Mutating a minibinder against a PqqD family protein

Our target is a bacterial PqqD family protein, with this sequence: MDRGTDPSPDVLHQELGGETVLLNLANEQYFGLDAVGTRVWQLLVETRRAPEVMARLQQEFEVTPERLQADLTALLSELVDAGLVRVGAG

We start from this 89-residue minibinder: SIYFLGVEEVGKFYAEKSEDKPTVEEAEKILKKIAKELAKLFSKGSKKYKVVKKQIDKGLKMIEEGKSEEDIRYQVSAVQFNLIVVLNN

The predicted pose of the binder on its target:
């Protein structure tokens, strides 16, 4: 829970029209984030702590904590699986 | 949500945000100019150089092969976007 959640050092990002394109230089893969995913990424870059990202999103979105936690967990899992985010002490 | 992107989708996405619609001749000049500037900005062994150069070479090959003007425009946009990404990071 208190482990850091950091963008991988080989990942470049660029916002475009309220969405985000991620480029993983390690494998030259591109990923997109929609508006909500873009906000999650911004908060992750800023806080580097999943619980803090959760707290900030709860303030910004009208959603149950259970739904938000499930959605955030799913998105973070996808980012880790794609090599875009690292979880650990760093 | 996260979704997988191909380079072609990136090019289309960026092209929609850009008002530039180069001719094939203009596209070739743009690609060659970017290649020259890229070599000044990044080491040829760097990941940033390689990712942009790969897309430039693809665009030049598309022009040589006579691909459609629309497809060439999307590829130029993909190159331009890649350049912006590496410059801003």
């Amino acid at each position: 829970m208190d482990r850091g959640t950091d963008p991988s050092p080989d990942v470049l990002h660029q916002e475009l029209g309220g969405e985000t394109v991620l480029l993983n230089l390690a494998n030259e893969q591109y990923f997109g984030l929609d508006a909500v995913g873009t906000r999650v990424w911004q908060l992750l870059v800023e806080t580097r702590r999943a619980p803090e990202v959760m707290a900030r999103l709860q303030q910004e979105f009208e959603v149950t904590p259970e739904r938000l936690q499930a959605d955030l967990t799913a998105l973070l899992s996808e980012l880790v699986d794609a090599g875009l985010v690292r979880v650990g002490a760093g | 949500s996260i979704y997988f992107l191909g380079v072609e989708e990136v090019g289309k996405f960026y092209a929609e945000k850009s008002e530039d619609k180069p001719t094939v001749e203009e596209a070739e000049k743009i690609l060659k100019k970017i290649a020259k500037e890229l070599a000044k900005l990044f080491s040829k062994g760097s990941k940033k150089y390689k990712v942009v150069k790969k897309q430039i070479d693809k665009g030049l090959k598309m022009i040589e092969e006579g691909k459609s003007e629309e497809d060439i425009r999307y590829q130029v946009s993909a190159v331009q976007f890649n350049l912006i990404v590496v410059l801003n990071n």

Every structure and every effect on binding here comes from computation, not from experiment.

The first candidate is V85F/N88Y, and what it does to predicted binding is weaken it. In the binder's fourth helix, V85 rests against target L12 and Q14, and N88 hydrogen bonds to that same Q14. With both mutations, the binder can't be placed reliably, perhaps because the rings need too much room. The starting design remains our template, the best so far, on which we build.

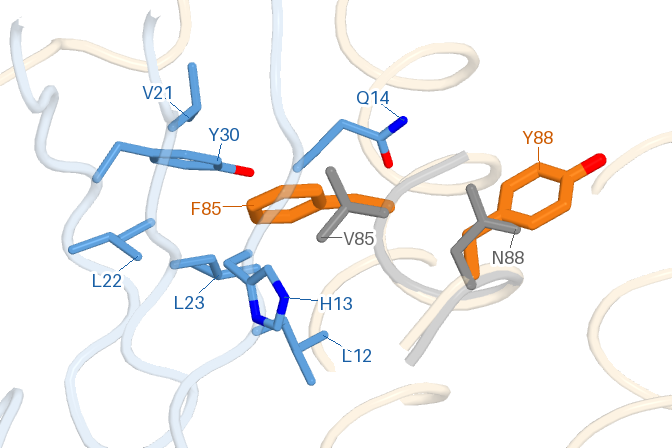
V85F/N88Y near target L12 and Q14, with old side chains in gray, new ones in orange and target residues in blue. Only one of the repeated predictions is pictured each time, with dashes for its possible hydrogen bonds; only those that persist from model to model count as bonds in the text.

The G6S/F13L/E37L variant is predicted to be a stronger binder than the template. Positions 6 and 37 make no lasting contact with the target, before or after. In the first helix, F13 lies against target L16 and V21, whereas the smaller leucine only grazes L16. Elsewhere, binder K48 picks up target L12. These contacts don't really explain the gain, but all three mutations go forward.

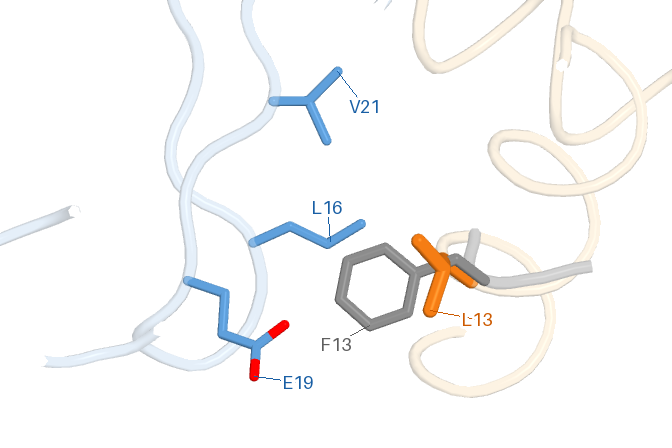
F13L beside target L16, E19 and V21.

According to the structural model, V51Q/F81I greatly decreases binding. V51, in the third helix, touches target L23 and L25, while F81, in the fourth, covers target Q14, L16 and V21. The candidate has no dependable placement. A polar amide among leucines could be costly, though we can't separate that from losing the ring. We keep the template.

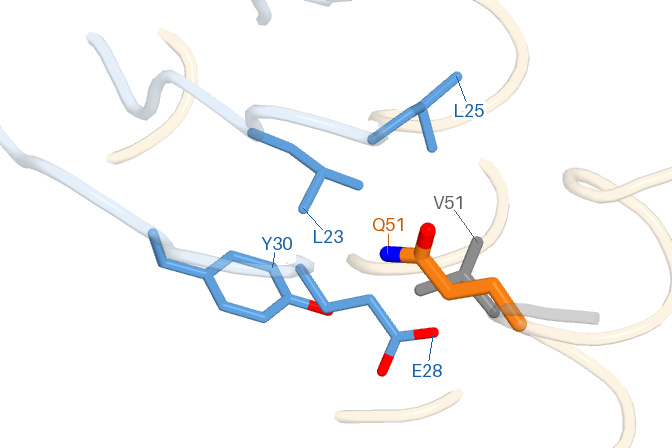
V51Q laid onto the earlier design's pose, near target L23 and L25.

What F4I/K47F does to modelled binding is weaken it. Isoleucine at loop position 4 still touches target F31. Phenylalanine at 47, in the third helix, still touches target L25, but it can't make the lysine's salt bridge to target D10, and binder K48 lets go of target L12. The missing charge pair is a plausible cause.

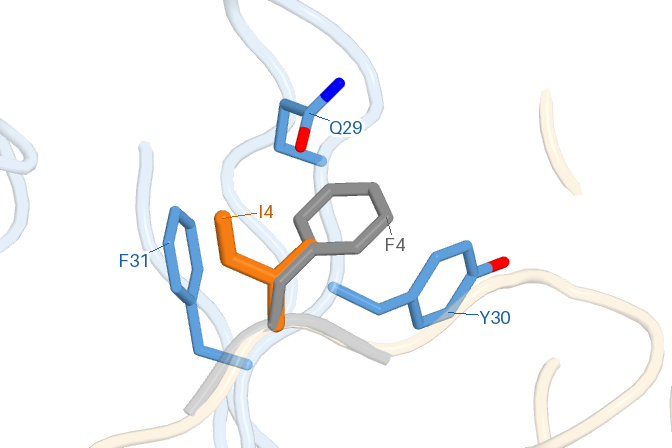
F4I beside target Q29, Y30 and F31.

The F4L/I84Q/V85Y variant is a much weaker binder in the prediction. In the template, F4 meets target F31, I84 meets target Q14, and V85 sits against target L12 and Q14. The new arrangement is too uncertain to read. Once again a ring at 85 accompanies a loss, which hints at limited space without proving it.

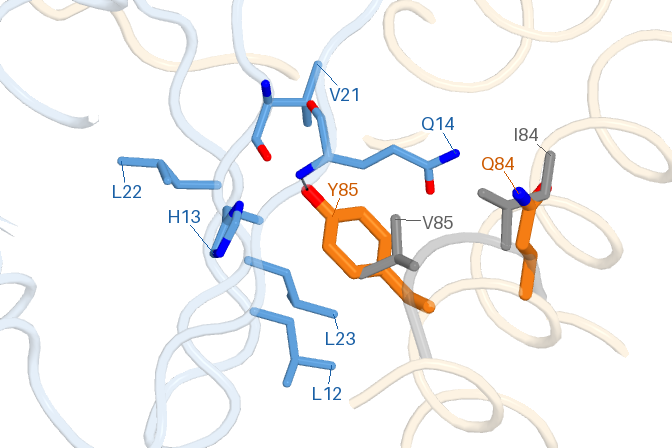
I84Q/V85Y with target L12, Q14, V21 and L23.

In the model, L5F/Y14F/K17A sharply decreases binding. The binder's loop residue L5 nestles among target V21, Y30, F31 and G32 and pairs its backbone with Y30, while binder Y14 and K17 lean on target L16. No trustworthy complex emerges after the change. Disturbing the loop and the first helix together may be more than the interface can absorb.

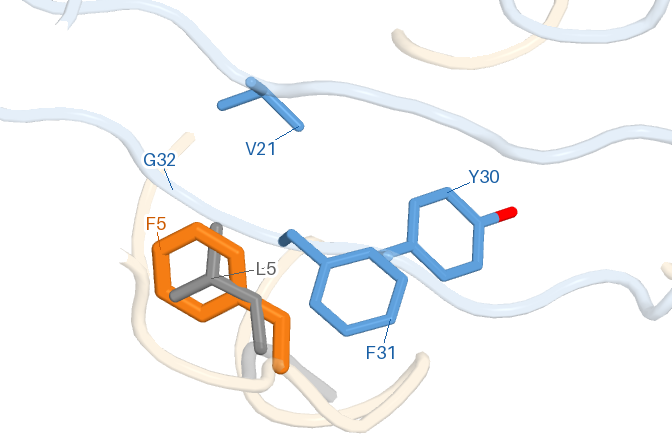
L5F among target V21, Y30, F31 and G32.

What S1R/V51T is expected to do to binding is weaken it greatly. Binder S1 only brushes the target, around D34, L75 and E78, while V51 has its hydrophobic contact with target L23 and L25. The model can't settle where this candidate sits. Threonine is about the size of valine, so its polarity may be the trouble, but the large arginine could also be responsible.

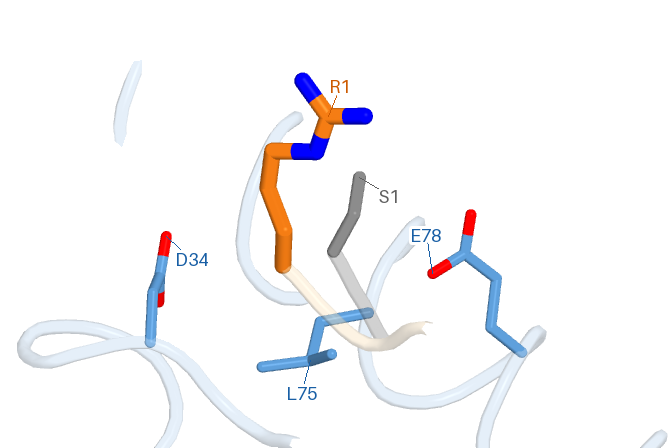
S1R near target D34, L75 and E78.

The Y3Q/K54L variant is about the same as the template in predicted binding. Glutamine at 3 keeps the backbone hydrogen bond to target G32, but gives up the tyrosine's bond to target E19 and its packing against G32 and L33. Leucine at 54 removes a salt bridge to target E28, and binder K48 loses target L12. Those contacts seem dispensable in this arrangement, unless opposing effects cancel. The template stays.

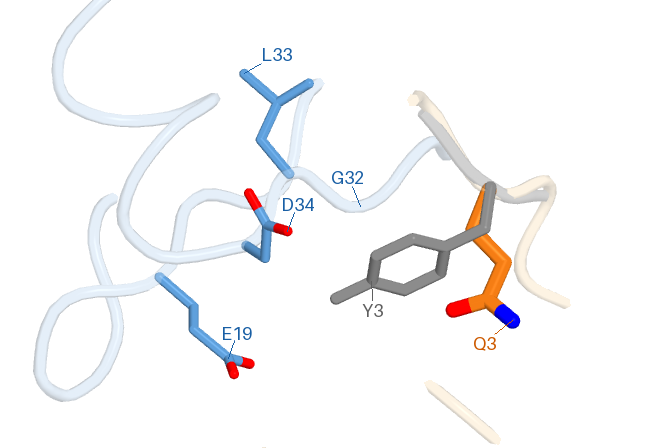
Y3Q with target E19, G32 and L33.

According to the structural model, L5K/V7Q increases binding, and the binder shifts on the target. L5 pairs its backbone with target Y30, but K5 pairs with G32 instead. At the start of the first helix, where valine simply touches target Y30, glutamine hydrogen bonds to the Y30 backbone and lies against both Q29 and Y30.

The neighbors move too. Binder Y3 now pairs its backbone with target D34, S1 hydrogen bonds to target E78, and I2 gives up its packing against target F31, L33 and E78. In effect, the binder's opening loop slides two residues along the target's strand. My reading is that glutamine satisfies the backbone that position 5 vacates, allowing a longer run of hydrogen bonds, though neither mutation is tested alone. This becomes the template.

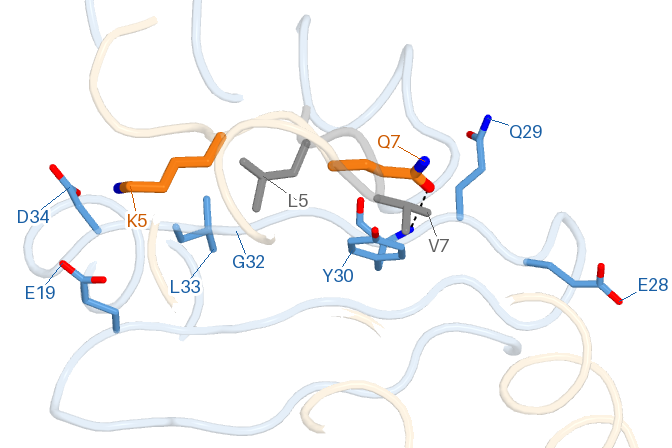
L5K/V7Q along target Q29, Y30 and G32, with the old binder laid onto the new pose.

What Y3F/Y14F does to computed binding is weaken it. Each mutation removes a hydroxyl. Position 3 loses a hydrogen bond to target D71, stays against D34, V36 and D71, and adds L75. Position 14 keeps target L16 and V21, and binder N82 gains target Y30. The lost bond is a tempting explanation, but the cost could just as well lie at 14.

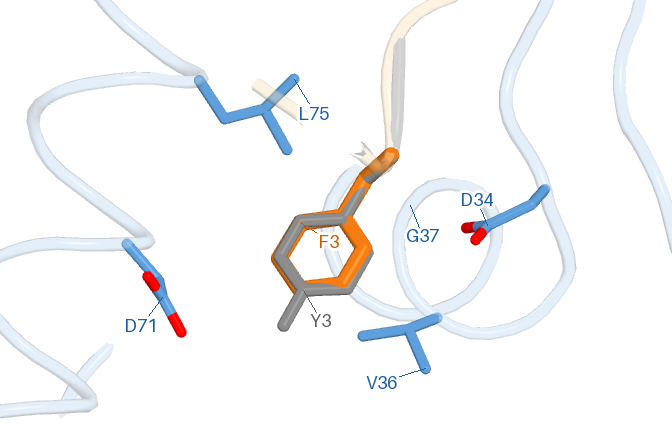
Y3F among target D34, V36, D71 and L75.

The Y3R/Q7M variant is predicted to be a far weaker binder. Arginine leaves the tyrosine's site by target V36 and D71, forms a salt bridge with target E19, and pairs its backbone with G32. Methionine still touches target Y30 but lacks glutamine's bond to its backbone. The binder shifts, and its S1 loses target E78. The loop appears to slip back, and a new salt bridge doesn't make up for that.

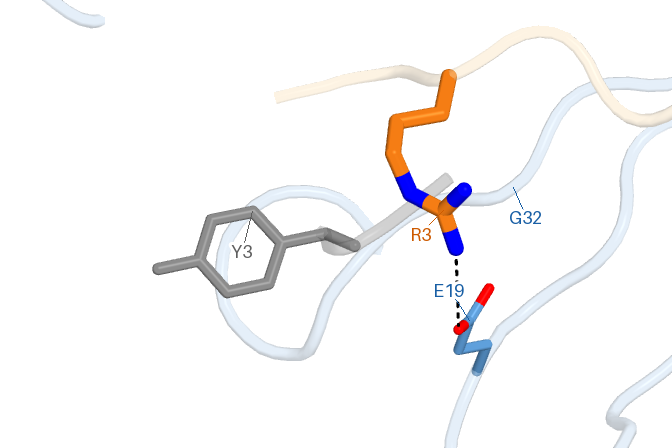
Y3R near target E19 and G32, with the old binder laid onto the new pose.

In the model, S6T/Q55H/V85T decreases binding by a wide margin. Position 6 loses what was only a glancing contact, and histidine at 55 scarcely reaches target Y30, where glutamine rests. V85 by now touches target L12, Q14, V21 and L23, but threonine keeps only L12 and Q14. A hydroxyl probably suits this largely hydrophobic patch poorly, although the looser hold on Y30 may matter too.

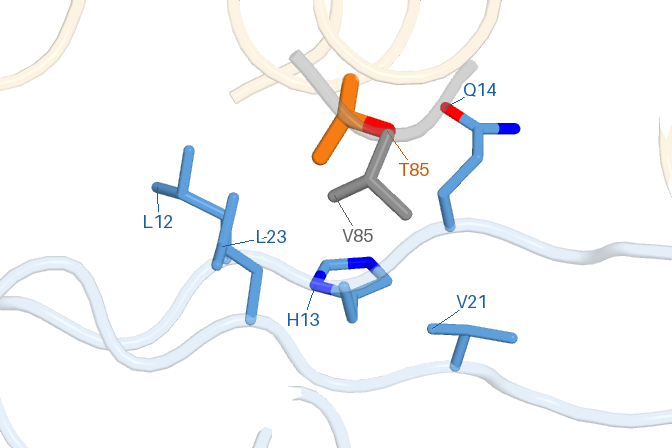
V85T with target L12, Q14, V21 and L23.

What V10I/Q55E does to predicted binding is weaken it severely. In the first helix, position 10 trades target F31 for Y30, while glutamate at 55 drops glutamine's contact with Y30. The binder moves, losing the bonds from its S1 to target E78 and from its Y3 to target D34. Added bulk or added charge seems able to dislodge the loop from a distance.

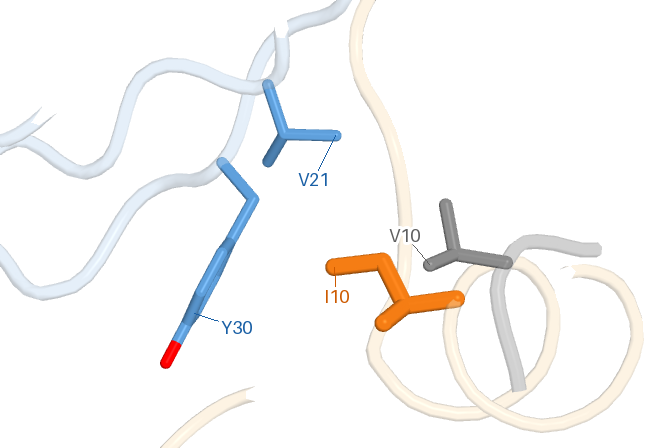
V10I near target V21 and Y30, with the old binder laid onto the new pose.

The Y3F/L13Y variant is a stronger binder in the prediction. As before, F3 gives up the hydrogen bond to target D71 and adds contact with L75. Leucine at 13 hardly reaches target E19, but the longer tyrosine lies against it and hydrogen bonds to it. Binder V10 also gains target Y30 and G32. Since Y3F loses ground alongside Y14F and gains it here, the partner mutation evidently matters, and Y13 is a likely contributor. Both mutations join the template.

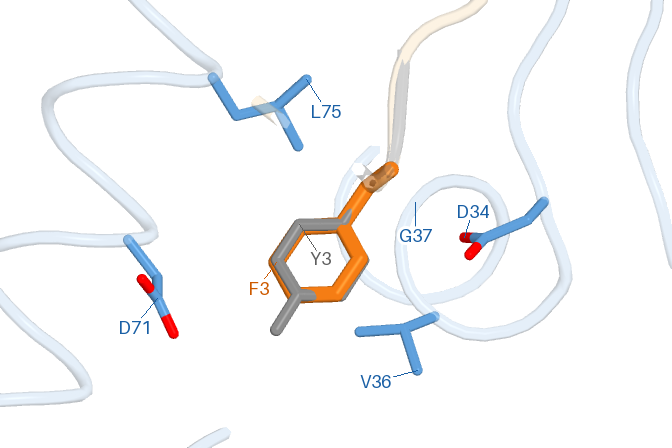
Y3F beside target D34, V36, D71 and L75.

According to the structural model, F4W/N82S greatly decreases binding. With the loop in its shifted position, binder F4 is surrounded by target F31, L75, E78, L79 and L84, a mostly hydrophobic pocket between strand and helix. Binder N82 touches target L23. The candidate can't be positioned with any certainty. Tryptophan may overfill the pocket, and serine may be too short to replace asparagine.

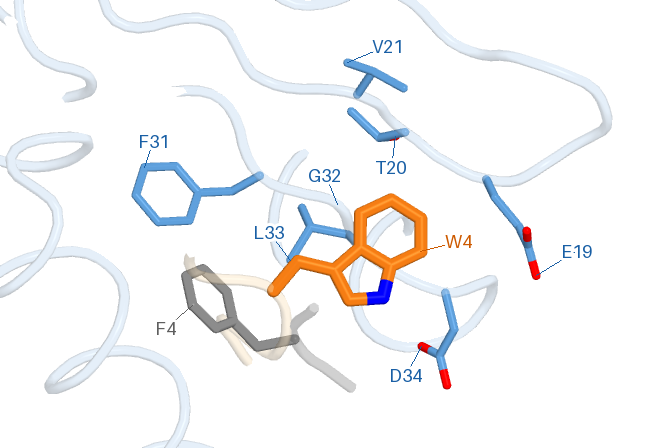
F4W laid onto the earlier design's pose, near target F31, G32 and L33.

What I2S/F81I does to modelled binding is strengthen it. Position 2 only skims target D34 with either side chain. At 81, phenylalanine touches target V21 and Y30, and isoleucine keeps just V21. Binder S1 also loses its packing against target A74 and L75, and V10 loses target G32, so the contacts don't account for the gain. Serine may simply suit a little-buried loop position better. We carry both forward.

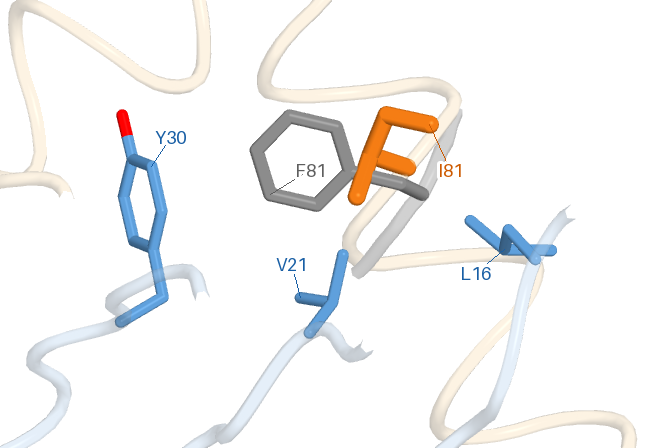
F81I with target L16, V21 and Y30.

The F3M/K5E/I81R variant is expected to bind far more weakly than the template. It removes the ring lying against target V36, D71 and L75, reverses the charge beside target G32, and puts arginine where isoleucine meets target V21. There is no reliable structure to inspect. Any of these could hurt, with a charge against valine looking particularly awkward.

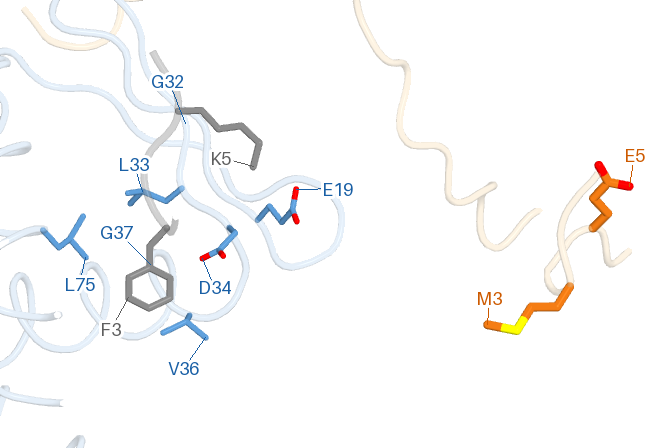
F3M/K5E laid onto the earlier design's pose, near target G32, D34, V36 and L75.

In the model, V10G/K54I strongly decreases binding. V10 sits against target Y30 and F31, whereas glycine keeps only a faint touch on Y30 and tends to destabilize helices. Isoleucine at 54 still meets target E28, without the salt bridge. Binder F4 now pairs its backbone with target G32, while S1 and F3 lose their bonds to target E78 and D34. Losing that salt bridge was tolerated earlier, so I suspect the glycine, though that was before the loop shifted.

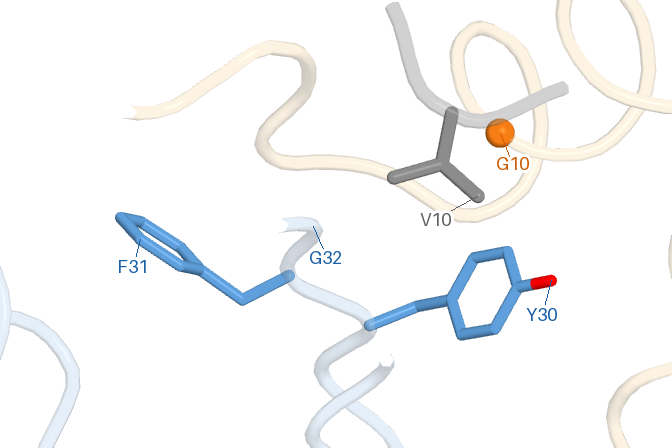
V10G beside target Y30, F31 and G32.

What K5I/Q7Y does to predicted binding is weaken it greatly. Isoleucine preserves the backbone pairing with target G32. Tyrosine bonds to target Y30 through its own backbone but lacks glutamine's contact with Q29. Binder Y14 and K17 gain polar contacts with target E19, yet S1 loses its backbone bond to target E78, F3 loses target L75, and Q55 loses target Y30. Fitting a ring at 7 may strain the surrounding interface.

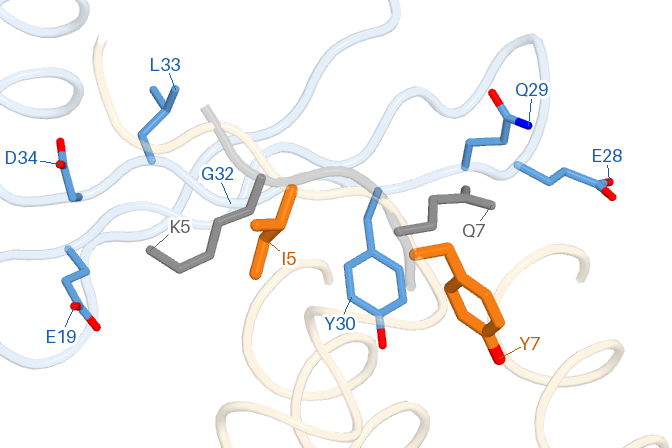
K5I/Q7Y along target Q29, Y30 and G32.

The best design overall is therefore the template carrying I2S/Y3F/L5K/G6S/V7Q/F13Y/E37L/F81I, which is predicted to bind far better than the start, with a confidently modelled interface. Its sequence is: SSFFKSQEEVGKYYAEKSEDKPTVEEAEKILKKIAKLLAKLFSKGSKKYKVVKKQIDKGLKMIEEGKSEEDIRYQVSAVQINLIVVLNN

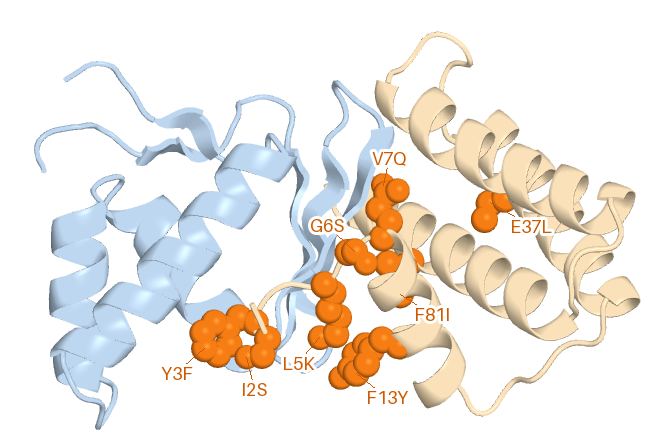
The final complex, with the target in pale blue, the binder in pale orange and side chains that differ from the start as orange spheres.

So what does this target want? The predictions favor a binder that hydrogen bonds along the target's backbone, with position 3 at D34, position 5 at G32 and a glutamine at 7 reaching Y30, while binder S1 holds target E78. They favor an aromatic ring at 3, against target V36 and L75, and phenylalanine at 4, in the pocket by target F31 and L79. In the first helix, they favor valine at 10 and tyrosines at 13 and 14, facing target E19 and L16 respectively.

Across the target's hydrophobic L12, V21, L23 and L25, the preferred side chains are compact and nonpolar, valine at 51 and 85 and isoleucine at 81. Around them sit polar partners, binder K47 for target D10, Q55 for target Y30 and N88 for target Q14. The changes to avoid, remembering that each comes bundled with others, are rings at 7 or 85, tryptophan at 4, glycine or extra bulk at 10, and polar or charged side chains at 51, 81 or 85.